# A nanobody against a PepSY-like domain from Pontibacter

The starting design is a 115-residue nanobody whose binding loops, CDR1 to CDR3, lie across a helix and neighbouring strands and loops of its target, a PepSY-like domain-containing protein from Pontibacter sp. 172403-2. Every structure and outcome here is a computer prediction, and none is an experimental measurement.

Target sequence: MSVSFTSCQGEDVAPQDVPSVVTNTLMSAFPNATDLDWEKKNGSYEADFDIDTVDYEALLDASGKMLQVKHEITEVQLPETVKNTISQNYKDTRIDDAEMVEKGSDKYYQVELESSGPDQKLVFSADGVVQTDISYWD

Starting nanobody: EVQLVESGGGLVQAGESLRLSCAASGSTSGISVWGWYRQPPGKQREGVAAILSAGTINYAESVKGRFAISKANAKNTVYLQMNSLRPEDTAVYYCKVIQGSDHYWGQGTQVTVSS

Structure prediction before any mutation:
């Protein structure tokens, strides 16, 4: 039996099948969004889109409430505190991916580290403190 | 419930500036998006600028570089600084907030830019 990659927990949703309250919230927050694609995920909706060539994702519940938003950032855009924690506490790793996540008024940084061992997915506060009680948003 | 009052509209010459204000009152905790929208004559309402509660700012391409949105949290007030105004910016400008799943609109303020 061949090994298949498990698909994401979300399922593609045609734009006409997204509740208008969800679409209205997204377009209100991101009037310049392009390349918009939707997935339905455990009763919520996840939007993938671009703002000025930067990849964004937003998670909204079925009532149109925005739960969280993230976008890709470069290593230079990470806070120095986060970079210092990585260099000191995660030696022999390379930053493979970095994202900034907004959850309400809170801001977090998601980092994927590549090493000779298993890759690590970490969530940092802006002060460079690893957050163990906040799940990494794939 | 949130009430929104816009001010600062008026008639100006092309190339001039205006600053719009929108004051929010009522039950304002938990607002996730503060935005400015406009309805040009004979057209549909369109987004202009938005600021998210954590500070991310987005602009429509047509105003990027000319308009600036800002928020004074202590005053529950959002501003739109409109520089280098063009006749195409003529519209009724609306403030909007999103609080959870609720969308609240102001009554609008007219901006007219003459050449």
């Amino acid at each position: 039996m061949s090994v298949s990659f498990t698909s994401c927990q979300g399922e593609d949703v045609a734009p006409q099948d997204v509740p208008s309250v969800v679409t209205n919230t997204l377009m209100s927050a991101f009037p310049n969004a392009t390349d918009l694609d939707w997935e339905k995920k455990n009763g919520s909706y996840e939007a993938d889109f671009d703002i000025d060539t930067v990849d964004y994702e937003a998670l909204l519940d079925a009532s149109g409430k925005m739960l969280q938003v993230k976008h890709e950032i470069t290593e230079v855009q990470l806070p120095e505190t986060v970079k210092n924690t990585i260099s000191q506490n995660y030696k022999d790793t390379r930053i493979d991916d970095a994202e900034m996540v907004e959850k309400g008024s809170d801001k977090y940084y998601q980092v994927e580290l590549e090493s000779s061992g298993p890759d690590q997915k970490l969530v940092f506060s802006a002060d460079g403190v690893v957050q163990t009680d906040i799940s990494y948003w794939d | 419930e949130v009430q929104l009052v816009e001010s600062g509209g008026g008639l100006v010459q092309a190339g001039e500036s205006l600053r719009l204000s929108c004051a929010a009152s009522g039950s304002t905790s938990g607002i996730s998006v503060w935005g400015w929208y406009r309805q040009p004559p004979g057209k549909q309402r369109e987004g202009v600028a938005a600021i998210l509660s954590a500070g991310t700012i987005n602009y429509a391409e047509s105003v990027k570089g000319r308009f600036a949105i800002s928020k004074a949290n202590a005053k529950n007030t959002v501003y739109l600084q409109m520089n280098s105004l063009r006749p195409e910016d003529t519209a009724v400008y609306y403030c909007k907030v999103i609080q959870g799943s609720d969308h609240y609109w102001g009554q609008g303020t007219q901006v007219t830019v003459s050449s």

Numbering runs sequentially along each chain, with no antibody scheme. The nanobody's CDR1, CDR3 and framework meet the target's helix around Thr25, Ser28 and Ala29, while CDR2 reaches from target Phe30 to Glu102. Each candidate makes replacements in the baseline, the best nanobody so far.

## CDR2 between the helix and the strands

Q: In CDR2, Ser53 hydrogen-bonds to the backbone of target Gly104, and Gly55 grazes target Glu102. What follows from Ser53 to Leu with Gly55 to His?

A: The candidate outperforms the starting design in silico and becomes the baseline. Leu53 rests against target Met66, Gln68 and Glu102. His55 lies against target Glu102 and Lys107, with hydrogen bonds from its backbone to Glu102 and from its side chain to the backbone of Ser105. The larger side chains probably cover surface that was left open, though their separate contributions are unclear.

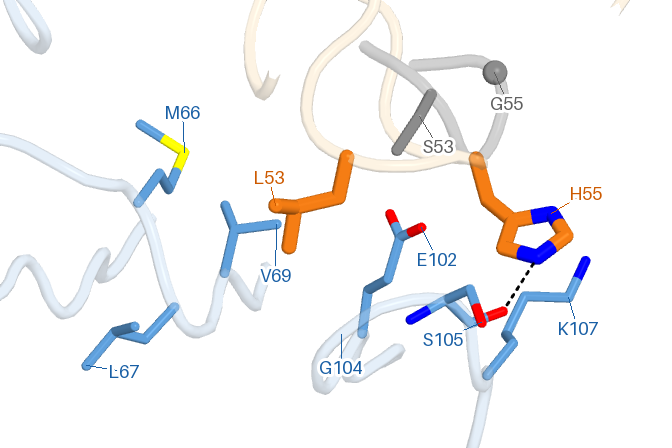
Ser53 to Leu and Gly55 to His near target Met66, Glu102, Ser105 and Lys107, with old side chains gray, new ones orange and target residues blue. Only one of the repeated predictions is pictured each time, with dashes for its possible hydrogen bonds; some don't hold up in repeat predictions, and the text doesn't count them.

Q: Leu53 touches target Met66, Gln68 and Glu102. Asn58 lies on target Phe30 and hydrogen-bonds to target Asn32 and the Ala29 backbone. How does Leu53 to Met with Asn58 to His fare?

A: It underperforms by a wide margin in silico. Met53 trades target Gln68 for Lys103 and Gly104, and both His58 and the nanobody's Tyr59 lose their hydrogen bonds to target Asn32. A small amide may suit position 58 better than a ring, but either replacement could be responsible.

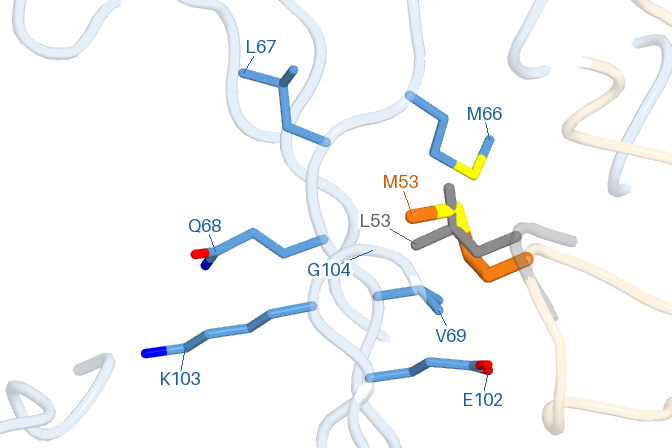
Leu53 to Met among target Met66, Gln68, Glu102, Lys103 and Gly104.

## CDR1 and CDR3 beside the helix

Q: Ser32 in CDR1 only brushes target Met66. What does Ser32 to Leu do?

A: In silico, this candidate greatly underperforms the baseline. No reliable pose emerges, so there are no new contacts to read. Leucine's branched, nonpolar side chain may fit poorly beside the exposed backbone of this target loop.

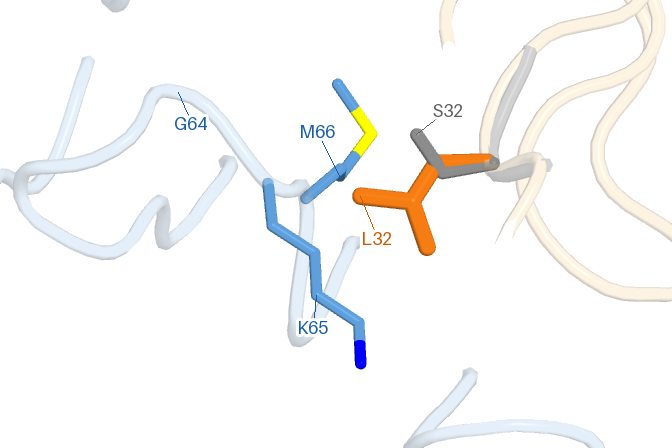
Ser32 to Leu, laid onto the baseline's pose beside target Gly64, Lys65 and Met66.

Q: In CDR3, Ile98 rests on target Thr25 and His103 on target Asn24. What comes of Ile98 to His with His103 to Gln?

A: The two designs perform about equally in silico, and the baseline stays. His98 touches and hydrogen-bonds to target Thr25 and Ser28, while Gln103 hardly reaches Asn24. A gain at one position may offset a loss at the other.

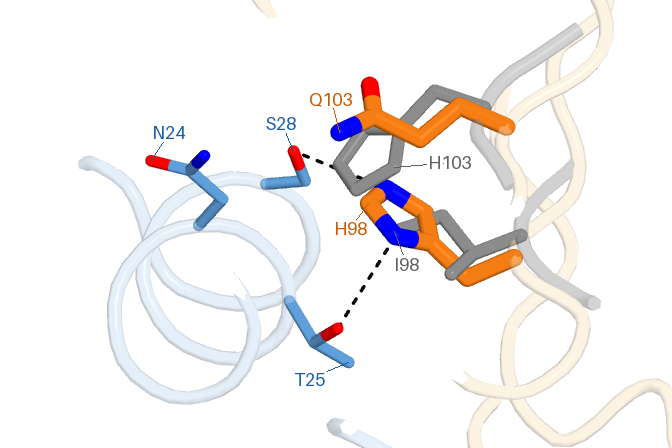
Ile98 to His and His103 to Gln beside target Asn24, Thr25 and Ser28.

Q: Ser101 in CDR3 lies against target Val21. What is the effect of Ser101 to Lys?

A: The result is severe underperformance in silico. Lys101 still touches target Val21, so the contacts do not explain the drop. A long, charged side chain may be costly beside a nonpolar one when it finds no partner.

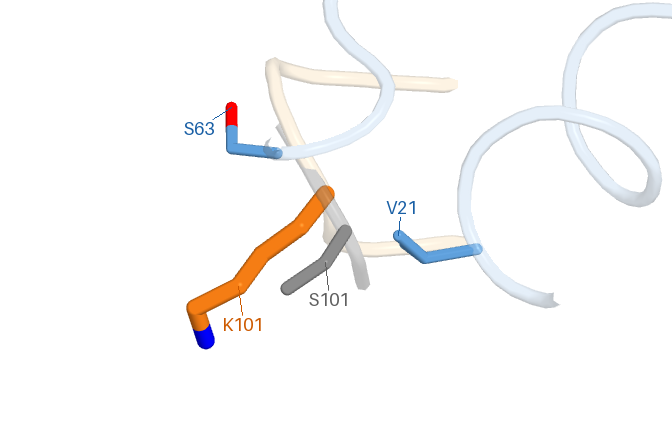
Ser101 to Lys near target Val21 and Ser63.

## The far side of CDR2

Q: Thr56 touches target Val69 and hydrogen-bonds to target Glu102 through both side chain and backbone. The backbone of Tyr59 bonds to target Asn32. What happens with Thr56 to Glu and Tyr59 to Asn?

A: The pair heavily underperforms in silico, and the prediction settles on no dependable pose. Glutamate would put a negative charge where a hydroxyl served the acidic target Glu102. Repulsion is a plausible cause, although Asn59 may contribute.

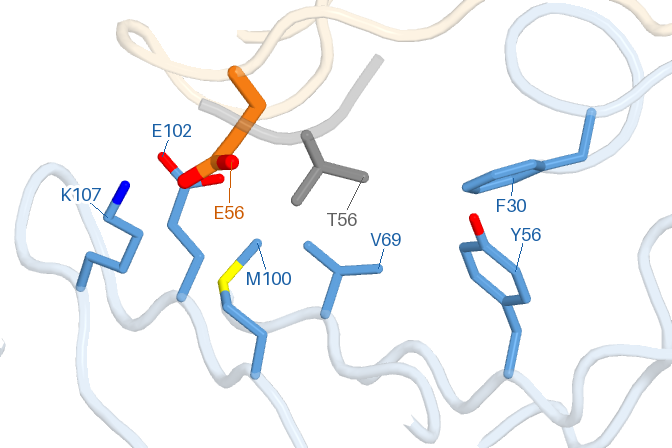
Thr56 to Glu, laid onto the baseline's pose near target Phe30, Val69, Glu102 and Lys107.

Q: Ile57 in CDR2 makes only glancing contact with target Tyr56. Where does Ile57 to Phe lead?

A: It outperforms the baseline in silico and is carried forward. Phe57 likewise just skims target Tyr56, and the nanobody's Tyr59 loses its bond to target Asn32. The contacts offer no explanation for the gain.

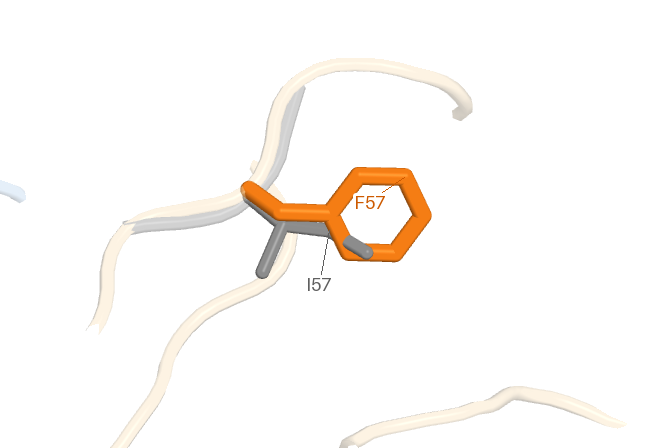
Ile57 to Phe, with no target residue close enough to be drawn.

## Across the binding loops

Q: Ser32 now rests on target Met66, and Ile98 on target Thr25. How does Ser32 to Leu with Ile98 to Ser compare?

A: It underperforms sharply in silico, with no trustworthy pose. Leu32 had the same effect alone and may be sufficient here, which leaves Ser98 impossible to judge.

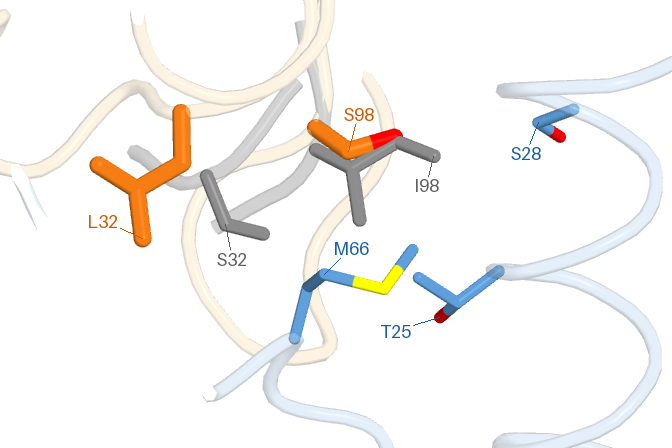
Ser32 to Leu and Ile98 to Ser near target Thr25, Ser28 and Met66.

Q: Leu53 contacts target Met66, Gln68, Glu102 and Gly104, while His55 engages target Glu102, Ser105 and Lys107. What results from Leu53 to Ser with His55 to Gly?

A: With these starting residues restored, the candidate underperforms in silico. Ser53 bonds to the target's Gly104 backbone, Gly55 scarcely reaches target Glu102, and the nanobody's Leu52 and Thr56 lose some packing. This supports the inference that the larger pair helps by covering more of the target.

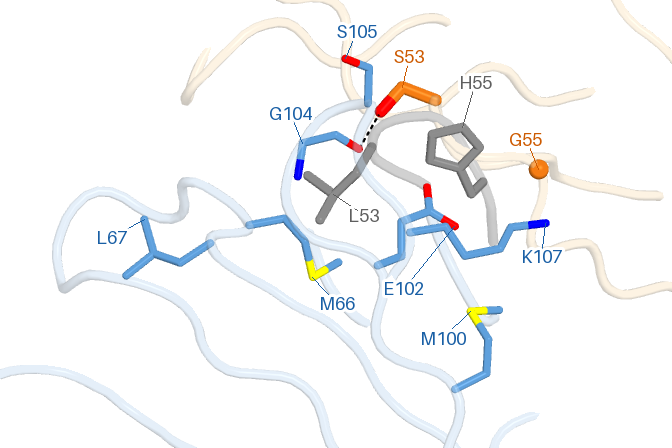
Leu53 to Ser and His55 to Gly near target Met66, Glu102, Gly104, Ser105 and Lys107.

Q: Gly100 in CDR3 skims target Thr25 and the loop from target Ser63 to Lys65. What does Gly100 to Val bring?

A: Performance in silico is essentially unchanged, so the baseline keeps glycine. Val100 settles against target Ser63, but the nanobody's Ser101 loses its backbone hydrogen bond to that residue. The two effects may cancel.

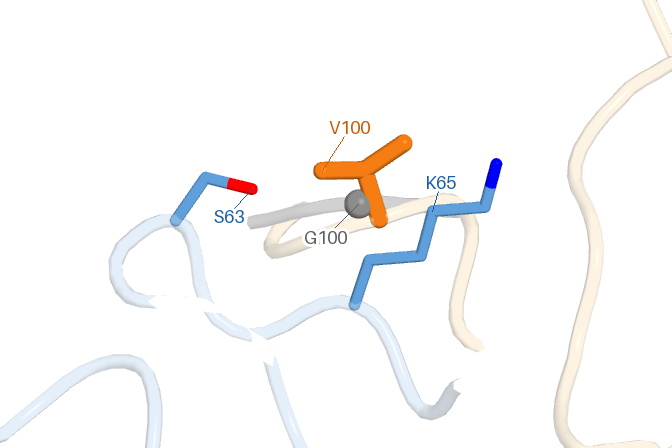
Gly100 to Val beside target Ser63 and Lys65.

Q: His55 engages target Glu102, Ser105 and Lys107, and His103 rests on target Asn24. What is the outcome of His55 to Gly with His103 to Ile?

A: This combination underperforms drastically in silico and yields no credible pose. Glycine removes a ring that covered the target's strands, and isoleucine puts a nonpolar group beside a polar patch of helix. Gly55 allowed a pose in earlier designs, so Ile103 or the pairing may matter.

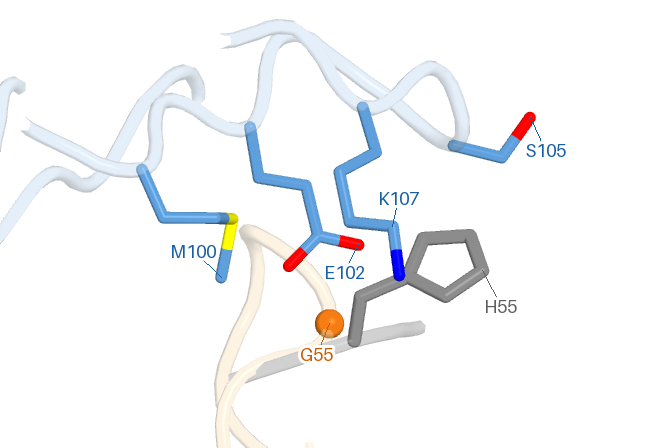
His55 to Gly, laid onto the baseline's pose near target Glu102, Ser105 and Lys107.

Q: Ser32 touches target Met66, and Leu52 in CDR2 sits on target Ala29, Phe30 and Met66. How does Ser32 to Tyr with Leu52 to Ile perform?

A: The candidate outperforms the baseline in silico and takes its place. Tyr32 spans target Thr25, Lys65 and Met66 and hydrogen-bonds to the Gly64 backbone, while Ile52 keeps leucine's partners. The nanobody's His103 also gains a bond to target Ser28. Tyrosine's flat ring and polar tip may suit this site in a way leucine does not, though Ile52 could share the credit.

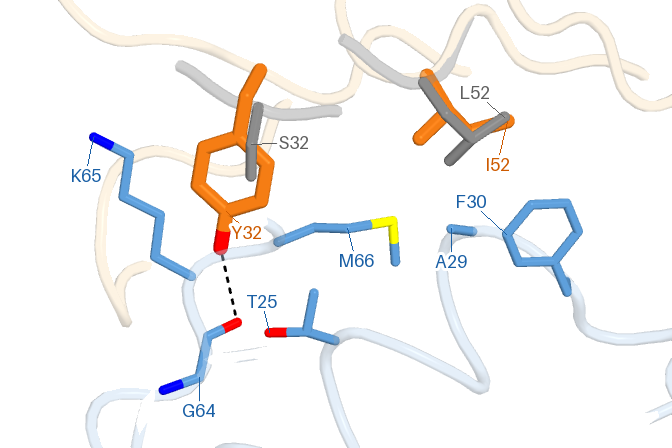
Ser32 to Tyr and Leu52 to Ile among target Thr25, Ala29, Phe30, Gly64, Lys65 and Met66.

## Around the target's Ser63 to Met66 loop

Q: Gly100 brushes target Gly64 and Lys65. His103 touches target Asn24 and bonds to target Ser28. What follows from Gly100 to Leu with His103 to Tyr?

A: In silico it underperforms by a long way. Leu100 makes only faint contacts, and Tyr103 bonds to the backbone of target Asn24 and Thr25 in place of Ser28. Since Val100 and Gln103 each appeared in a neutral candidate, the greater bulk of these replacements may be the trouble.

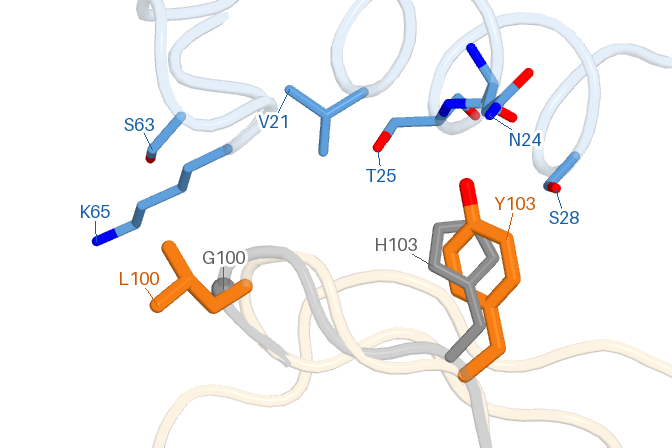
Gly100 to Leu and His103 to Tyr near target Asn24, Thr25, Ser28, Ser63 and Lys65.

Q: Ile52 sits on target Ala29, Phe30 and Met66, and Leu53 on target Gln68, Glu102 and Gly104. What happens with Ile52 to Ala and Leu53 to Tyr?

A: Here the underperformance in silico is large. Ala52 retains only target Phe30, and Tyr53 lies against target Met66, Val69 and Glu102. The nanobody's Tyr32 loses its hold on target Thr25, Gly64 and Lys65. Shrinking one side chain while enlarging its neighbour probably disturbs the fit around target Met66.

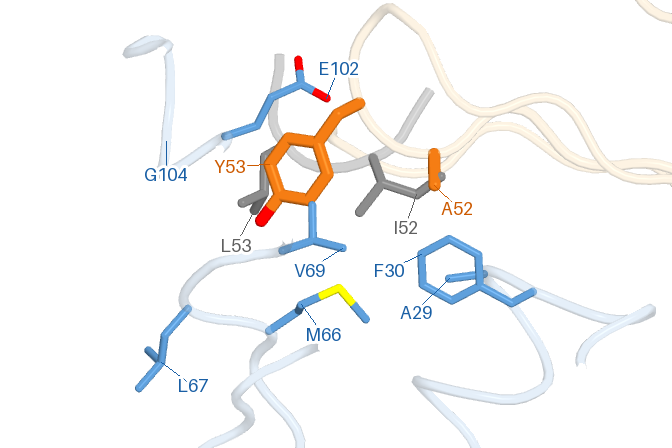
Ile52 to Ala and Leu53 to Tyr near target Ala29, Phe30, Met66, Val69 and Glu102.

Q: Leu53 rests against target Gln68, Glu102 and Gly104. What does Leu53 to Ser do by itself?

A: It strongly underperforms the baseline in silico. Ser53 touches target Glu102 and bonds to the Gly104 backbone, but no longer reaches Gln68. Elsewhere, the nanobody's Ala54 leaves target Ser105 and its His103 loses the bond to target Ser28. This single replacement suggests that leucine's packing is worth more here than serine's hydrogen bond.

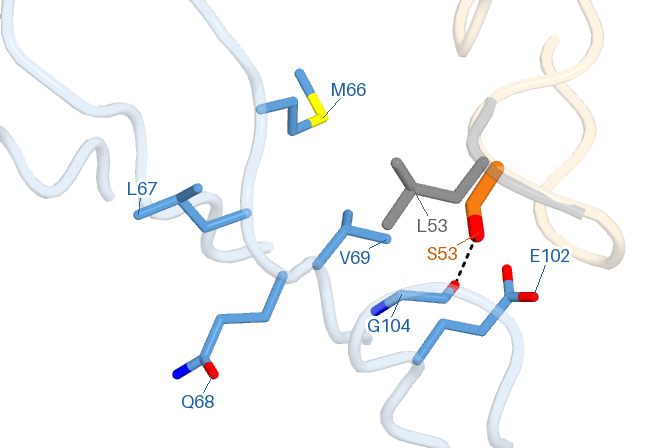
Leu53 to Ser near target Met66, Gln68, Glu102 and Gly104.

## What this target wants from a binder

The best design carries Ser32 to Tyr, Leu52 to Ile, Ser53 to Leu, Gly55 to His and Ile57 to Phe. It far outperforms the starting design in silico, and its interface is predicted with confidence.

Final nanobody: EVQLVESGGGLVQAGESLRLSCAASGSTSGIYVWGWYRQPPGKQREGVAAIILAHTFNYAESVKGRFAISKANAKNTVYLQMNSLRPEDTAVYYCKVIQGSDHYWGQGTQVTVSS

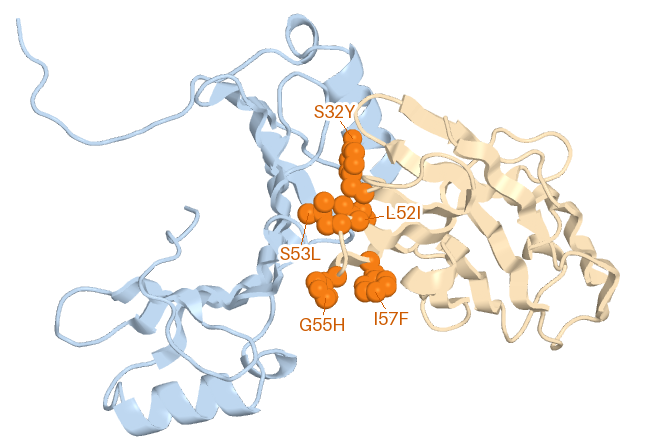
The final complex, with the target pale blue, the nanobody pale orange and the side chains that differ from the start as orange spheres.

The predictions favor a CDR2 that combines packing with hydrogen bonds. They call for a branched nonpolar residue at nanobody position 52, over target Ala29, Phe30 and Met66, and for leucine at 53. His55 and the small hydroxyl-bearing Thr56 suit target Glu102, while Asn58 links target Ala29 and Asn32. Phe57 is favored for reasons the contacts do not show.

In CDR1, the predictions favor Tyr32, tested together with Ile52, bridging the target's helix and its Gly64 to Met66 loop. Along that helix, the nanobody's Tyr37, Lys96 and His103 supply hydrogen bonds to target Ser28, and its Ile98 rests on target Thr25.

The clearest things to avoid, each predicted to hurt on its own, are leucine at nanobody position 32, serine at 53 and lysine at 101. Evidence from paired replacements is less certain, but argues against an acid at 56, alanine at 52, methionine or tyrosine at 53, glycine at 55, histidine at 58, leucine at 100, and isoleucine or tyrosine at 103.